The starting design is a 64-residue helical minibinder modelled against a glyoxalase from Bacteroidota.

Target sequence: MRPEIITQPSESVLESFQNQTLRPILKQQNELLLAIFRQYVSVRKGAFYKLSETEQLEYISHSVKRDMKFKHYLEGIIAGHFTLEEYQLFLENEEELTKRLINLLVQRLQSQLRLLTK

Starting design: MSELEKKVKRLFEKYMSPNATKEERDRYFDEIFKELQGASEEERKKIGVPFIIELDIFAGEEDQ

Backbone model:
């Protein structure tokens, strides 16, 4: 009996794209992403700076995930760094890769909260 | 409903009034956040931290 290779191609494809395309772009663009978030809060009423640390983490998550204009703005900035081939791969799993990108953006900003509150 | 919730609700209704001027909205907004800053974390949770965040986001869009 020949063994079948059981793969989860969407998960393997998602993980590969995340590690080979998304993470390197986010790392390369780290200073820009910090500047973008600082600008985002600077044109608001300043609630971000008045919140507790836990609430500031929630602010980051909420703004990136639920403010659709900001979410799409960030998605566009990152996609602007894709090659055409990477963009075509992204579109093949757009819903899942968008979710991964958004989670990575939130995590990256949250992990650098000290740089956003100074 | 707690005293903080009642006060914030009253200020929010004034903030959302269709006849409020920009200066009045700014004043109501500042008063809401002053009350929230003076509140315990537990009191803020009763109001809902996502609501507080959305108010700040919404106010920023209105002023641009």
């Amino acid at each position: 009996m020949r063994p079948e290779i059981i793969t989860q191609p969407s998960e393997s494809v998602l993980e590969s794209f995340q590690n080979q395309t998304l993470r390197p772009i986010l790392k390369q663009q780290n200073e820009l992403l910090l500047a973008i978030f600082r600008q985002y809060v600077s044109v608001r009423k300043g609630a971000f700076y008045k919140l507790s640390e836990t609430e500031q983490l929630e602010y980051i998550s909420h703004s990136v995930k639920r403010d659709m204009k900001f979410k799409h703005y960030l998605e566009g900035i990152i996609a602007g760094h894709f090659t055409l081939e990477e963009y075509q791969l992204f579109l093949e799993n757009e819903e899942e890769l968008t979710k991964r990108l958004i989670n990575l953006l939130v995590q990256r900003l949250q992990s650098q909260l000290r740089l956003l509150t100074k | 409903m707690s005293e903080l919730e009642k006060k914030v609700k009253r200020l929010f209704e004034k903030y959302m009034s269709p006849n409020a001027t920009k200066e009045e909205r700014d004043r109501y907004f500042d008063e809401i956040f002053k009350e929230l800053q003076g509140a315990s974390e537990e009191e803020r949770k009763k109001i809902g931290v996502p609501f507080i965040i959305e108010l700040d986001i919404f106010a920023g869009e209105e002023d641009q």

The design sits with its second and fourth helices against a largely helical patch of the target. From helix 2, Asp26 forms a salt bridge with target Lys45, while Phe29, Phe33 and Gln37 rest on target Lys45, Ala47 and Lys50, respectively. Binder Arg44, in helix 3, pairs with target Glu55. Along helix 4, Val49, Ile53, Glu54 and Ile57 cover the target helix that carries Glu55, Glu58, Tyr59, His62 and Ser63. Binder Asp56 hydrogen-bonds to target Tyr59 and to the backbone of the target's Lys45, Gly46 and Ala47. All structures and binding effects described here are computed, and none should be taken as an experimental result.

Round 1 makes the change D63N, and predicted affinity is essentially unchanged. In the binder's C-terminal loop, Asp63 forms a salt bridge with target Lys45, whereas the neutral Asn keeps no stable contact with the target. A charge pair on a probably mobile tail seems to be worth little. The starting design remains the running best.

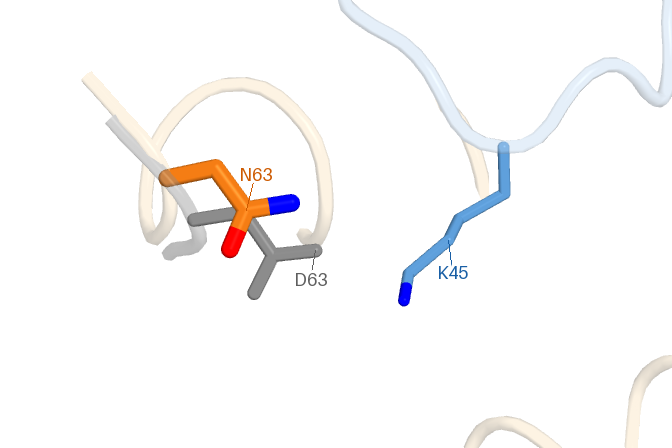
D63N is shown beside target Lys45, with the old side chain in gray, the new one in orange and target residues in blue. Only one of the repeated predictions is pictured each time, with dashes for its possible hydrogen bonds; only those that persist from model to model count as bonds in the text.

Round 2 combines F33R with I57M, and the pair is predicted to weaken binding greatly. Phe33 in helix 2 lies on target Ala47, and Ile57 in helix 4 on target Ser63 and Asp67, but the variant cannot be placed reliably on the target. Arg may be unwelcome beside a small nonpolar residue, and flexible Met may fit less well than branched Ile, though the two effects cannot be separated. Neither change is kept.

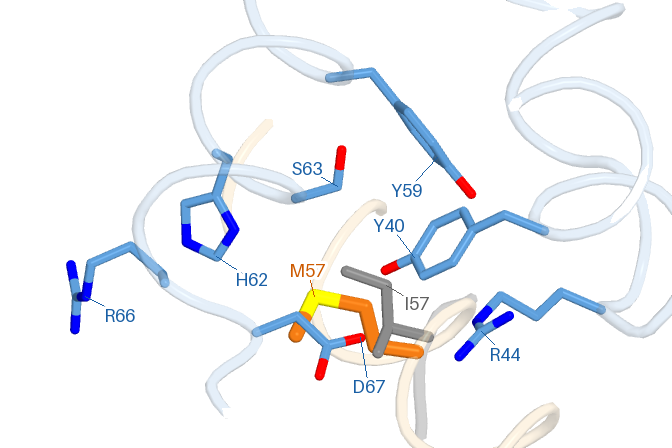
I57M is shown among target Tyr40, Arg44, Tyr59, His62, Ser63, Arg66 and Asp67.

In round 3, I57F gives a design that is less likely to bind, by the model. Again the binding mode is uncertain, so no new contacts can be set against those of Ile57. An aromatic ring may be too bulky for the space beside target Ser63. Ile57 stays.

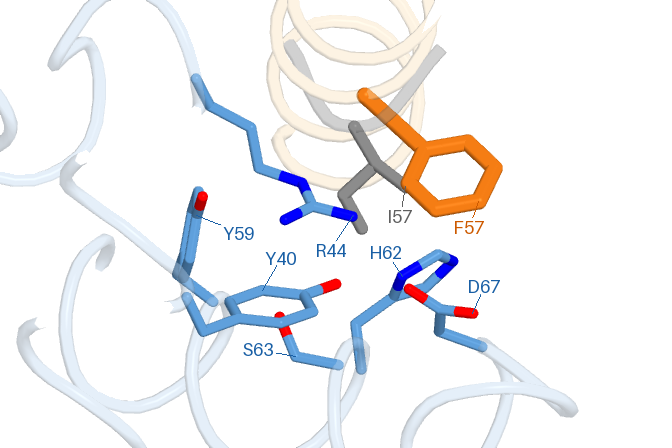
I57F is shown with target Tyr40, Arg44, Tyr59, His62, Ser63 and Asp67.

With D56Q in round 4, predicted affinity decreases sharply. Asp56 in helix 4 packs against target Arg44, Lys45, Ala47 and Tyr59 and hydrogen-bonds to the backbone there, while the Gln variant finds no well-defined position on the target. The longer amide plausibly fails to reproduce those bonds and offers little nonpolar surface in exchange. The change is discarded.

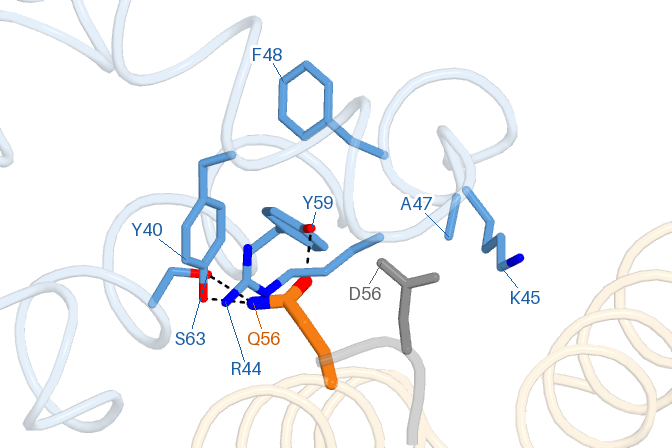
D56Q is shown near target Tyr40, Arg44, Lys45, Ala47, Phe48, Tyr59 and Ser63.

Round 5 introduces R44H in the binder's third helix, which is expected to reduce affinity. The salt bridge to target Glu55 gives way to a glancing contact, as might be expected of a shorter, mostly neutral side chain. Binder Gln37 also loses its packing on target Lys50, and binder Asp56 its packing on target Arg44. The charge pair may therefore help to seat the wider interface, and Arg is retained.

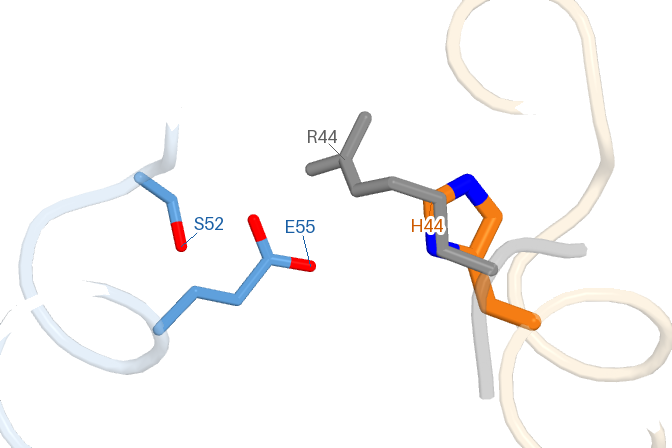
R44H is shown next to target Ser52 and Glu55.

The change in round 6 is A59Y, and the resulting design is inferior by the score. Ala59, near the end of helix 4, rests on target Lys45; with Tyr in its place, the model does not settle on a trustworthy arrangement. A large, rigid ring may be hard to accommodate at this edge. The starting design is still the running best.

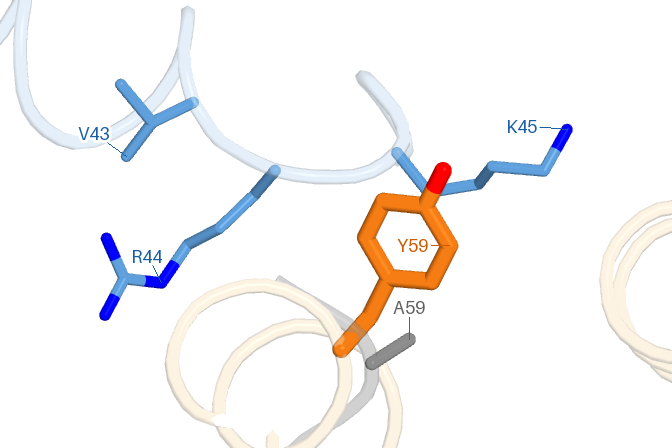
A59Y is shown beside target Val43, Arg44 and Lys45.

Round 7 tests D56L, which is predicted to strengthen binding. Leu gives up all the hydrogen bonds of Asp56 and simply packs on target Ala47. Around it, binder Ile57 gains packing on target Tyr59 and His62, and binder Glu61 on target Arg44, while binder Glu54 loses its hydrogen bond to target His62 and binder Ala59 its packing on target Lys45.

A likely reading is that Asp pays heavily for shedding water at this site, whereas Leu buries nonpolar surface and lets helix 4 settle differently. That would also fit the result with Gln, which remains polar without matching the geometry of Asp. The D56L design becomes the running best.

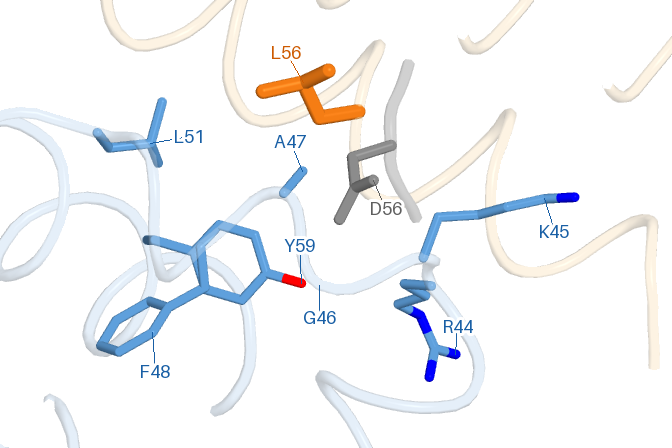
D56L is shown with target Arg44, Lys45, Gly46, Ala47, Phe48, Leu51 and Tyr59.

In round 8, G60D is expected to reduce affinity substantially. Gly60, at the end of helix 4, only grazes target Val43 and Arg44. Asp packs on that arginine but forms no salt bridge with it, despite the complementary charge. Any side chain here may crowd the target or disturb a backbone shape that Gly permits, and an unpaired carboxylate could add to the cost. Gly60 is kept.

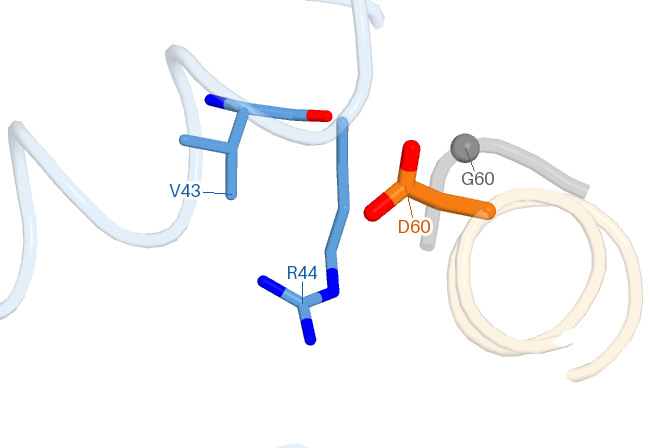
G60D is shown against target Val43 and Arg44.

Round 9 makes the change I57L, and predicted affinity decreases. Ile57 in the running best lies on target Tyr59, His62 and Ser63. Leu holds on to Tyr59 and Ser63 and reaches target Tyr40, but leaves His62. Since the two side chains are isomers, the difference probably lies in shape, with branching close to the backbone suiting this surface. The change is not carried forward.

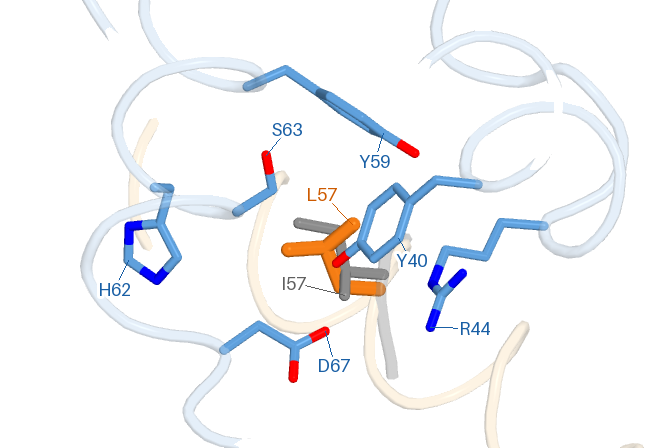
I57L is shown among target Tyr40, Arg44, Tyr59, His62, Ser63 and Asp67.

Q37E, in round 10, leaves the design about as likely to bind as before, by the model. The packing of Gln37 on target Lys50 becomes a salt bridge, while binder Glu41 comes close to the like-charged target Glu55. The attraction may be offset by that repulsion, or may simply count for little where water competes for the charges. The running best keeps Gln37.

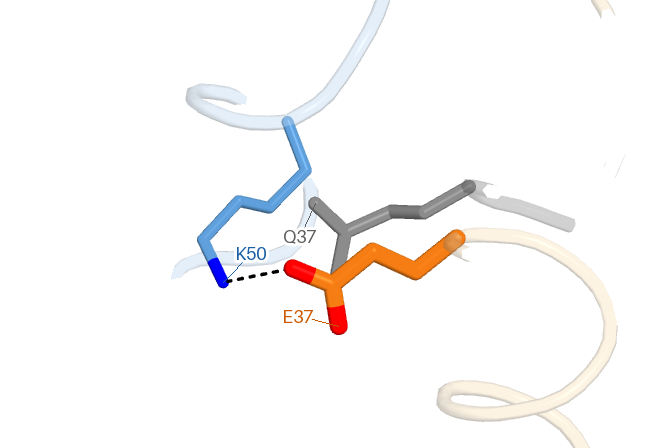
Q37E is shown beside target Lys50.

Round 11 brings L56F, which is predicted to weaken binding. Phe packs on target Ala47, as Leu does, but binder Glu54 loses its packing on target His62 and binder Glu61 its packing on target Arg44. Binder Glu41 again approaches target Glu55. The larger ring appears to shift the neighbouring residues, suggesting that this site selects for size as well as nonpolar character. Leu56 stays.

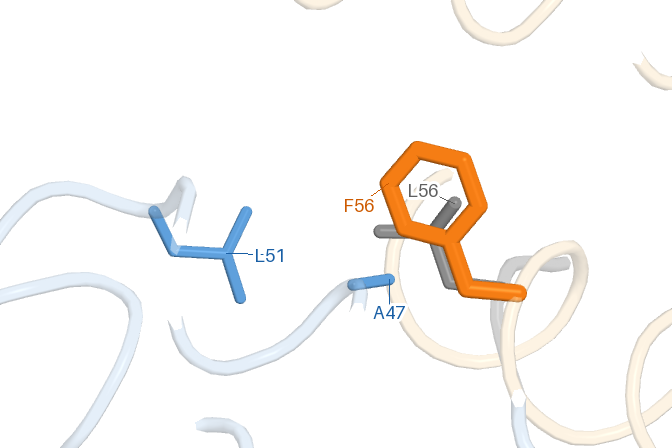
L56F is shown with target Ala47 and Leu51.

After E61W in round 12, the design is inferior by the score. Glu61, in the loop following helix 4, packs on target Arg44 and forms salt bridges with both it and target Lys69, although it also lies near the like-charged target Asp67. Trp packs on target Val43 and Arg44 but cannot pair with a charge. Its added surface apparently does not repay the lost salt bridges, and Glu61 is retained.

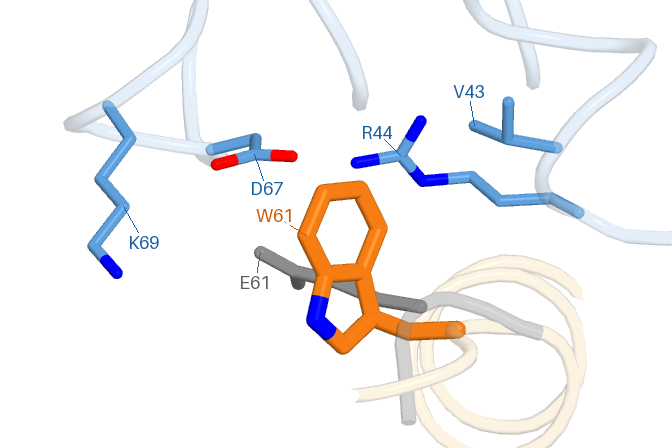
E61W is shown near target Val43, Arg44, Asp67 and Lys69.

Round 13 tries G60Y, and the variant is less likely to bind, by the model. Tyr turns the faint contact of Gly60 with target Val43 and Arg44 into real packing. Binder Ile57 gains a backbone hydrogen bond to target Arg44 and binder Phe58 meets target Asp67, but binder Glu54 comes off target His62 and binder Glu41 nears target Glu55. The new contacts do not account for the decline. Taken with G60D, it suggests that this position is better left without a side chain, and Gly60 remains.

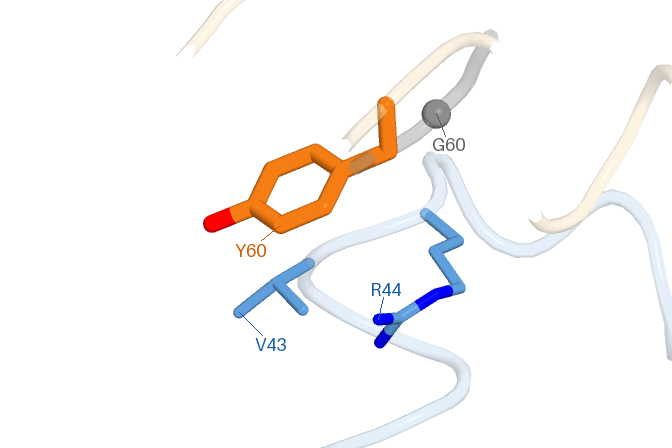
G60Y is shown against target Val43 and Arg44.

With F33M in round 14, predicted affinity increases. In the running best, Phe33 packs on target Ala47 and Lys50, and Met touches the same residues. The visible differences lie in the binder's tail, where Glu62 gains a backbone-to-backbone hydrogen bond with target Val43 and packs on target Lys45, while Glu61 loses its salt bridge to target Lys69. A slimmer, flexible nonpolar side chain may allow helix 2 to sit more comfortably, although the local contacts do not show this. The design carrying D56L and F33M is now the running best.

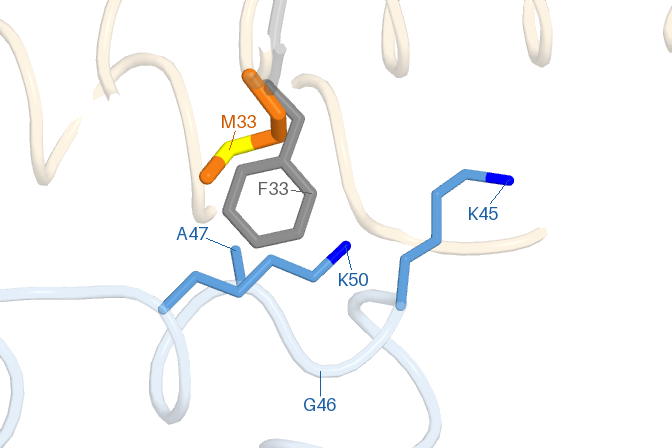
F33M is shown with target Lys45, Gly46, Ala47 and Lys50.

Round 15 repeats I57L on this background, where it is expected to reduce affinity. Leu now keeps target Tyr59, His62 and Ser63 and adds Tyr40, so the loss of its own His62 contact in round 9 cannot be the whole explanation. Elsewhere, binder Glu54 loses its packing on target His62, binder Glu61 its packing on target Arg44, and binder Glu62 its backbone bond to target Val43. The shape of Ile seems to matter for seating the surrounding interface, so it is kept.

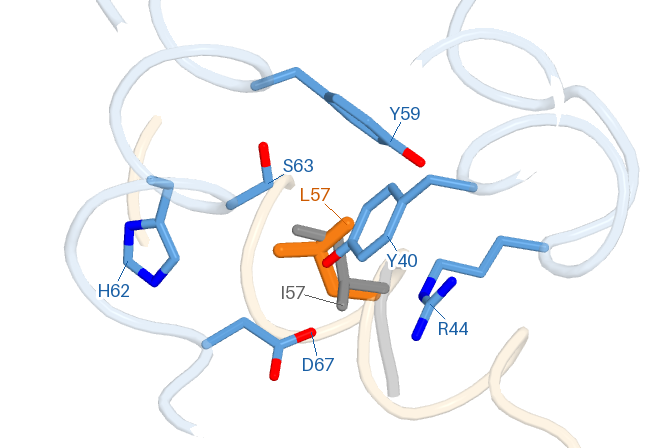
I57L is shown with target Tyr40, Arg44, Tyr59, His62, Ser63 and Asp67.

Round 16 pairs K46A with I53V, and together they are predicted to strengthen binding. Position 46, in binder helix 3, has no persistent contact with the target as either Lys or Ala. Val53, in helix 4, packs on target Glu58, Tyr59 and His62, just as Ile does. The smaller branched residue could ease the fit, or Ala could stabilize its helix, but the contacts offer no explanation and neither change can be credited alone. Both enter the running best.

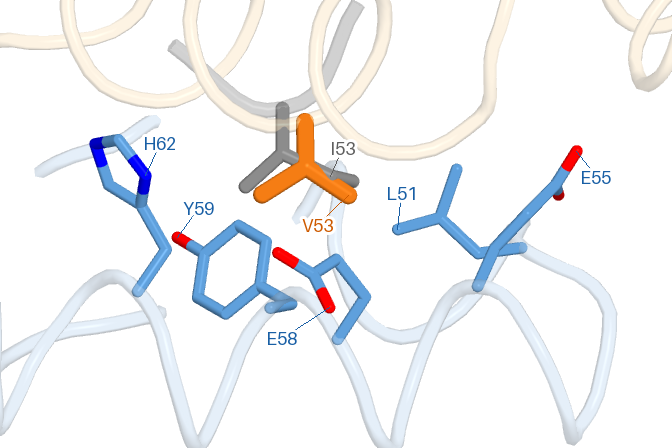
I53V is shown among target Leu51, Glu55, Glu58, Tyr59 and His62.

In round 17, A59I has no appreciable effect on predicted affinity. Ala59 by now merely brushes target Lys45, and Ile does no more. Binder Lys22 is no longer close to that like-charged lysine, without evident benefit. The position seems to tolerate an aliphatic side chain here, in contrast to the Tyr ring on the starting design, but gains nothing from it. Ala59 is retained.

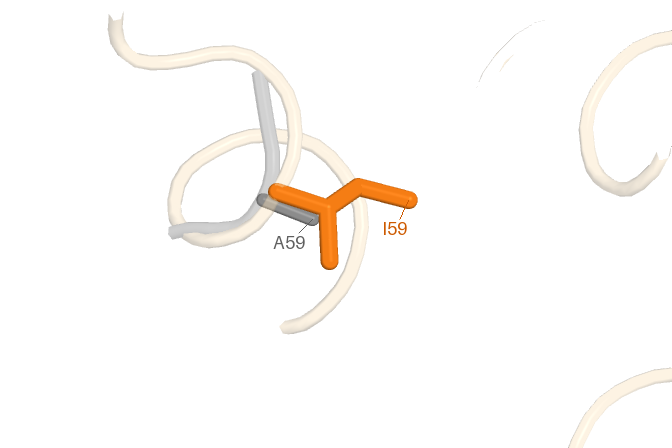
A59I is shown with no target residue close enough to be drawn.

The best design overall is that of round 16, carrying F33M, K46A, I53V and D56L. It is far superior to the starting design by the score, and its interface is predicted with confidence.

Final design: MSELEKKVKRLFEKYMSPNATKEERDRYFDEIMKELQGASEEERKAIGVPFIVELLIFAGEEDQ

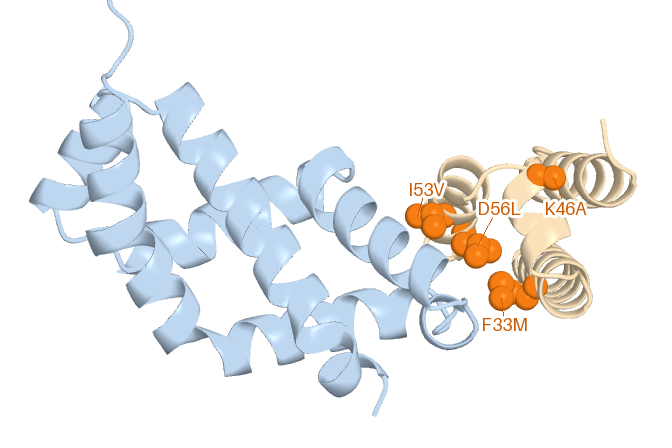
The whole final complex is shown with the target in pale blue, the binder in pale orange and the side chains that differ from the start as orange spheres.

For this target, the predictions favor a core of medium-sized nonpolar side chains. Binder position 56, over target Ala47 and Leu51, does best with Leu, ahead of Asp, Gln and Phe, and position 33, over target Ala47 and Lys50, prefers Met to Phe. Position 57 favors Ile against target Tyr59, His62 and Ser63. Val49 and Val53 continue this surface along the same target helix, although Val53 is supported only in combination with Ala46.

Around that core, the predictions favor keeping binder Arg44 opposite target Glu55 and binder Glu61 opposite target Arg44, with Gly at position 60. Binder Asp26 and Phe29 remain on target Lys45 but are untested, and the charges tried at binder positions 37 and 63 make little difference. The substitutions to avoid, by the model, are aromatic rings at 56, 57, 59, 60 and 61, Gln at 56, Leu at 57, Asp at 60, His at 44, and Arg33 together with Met57. On this surface, a well-fitting shape appears to count for more than additional contacts or hydrogen bonds.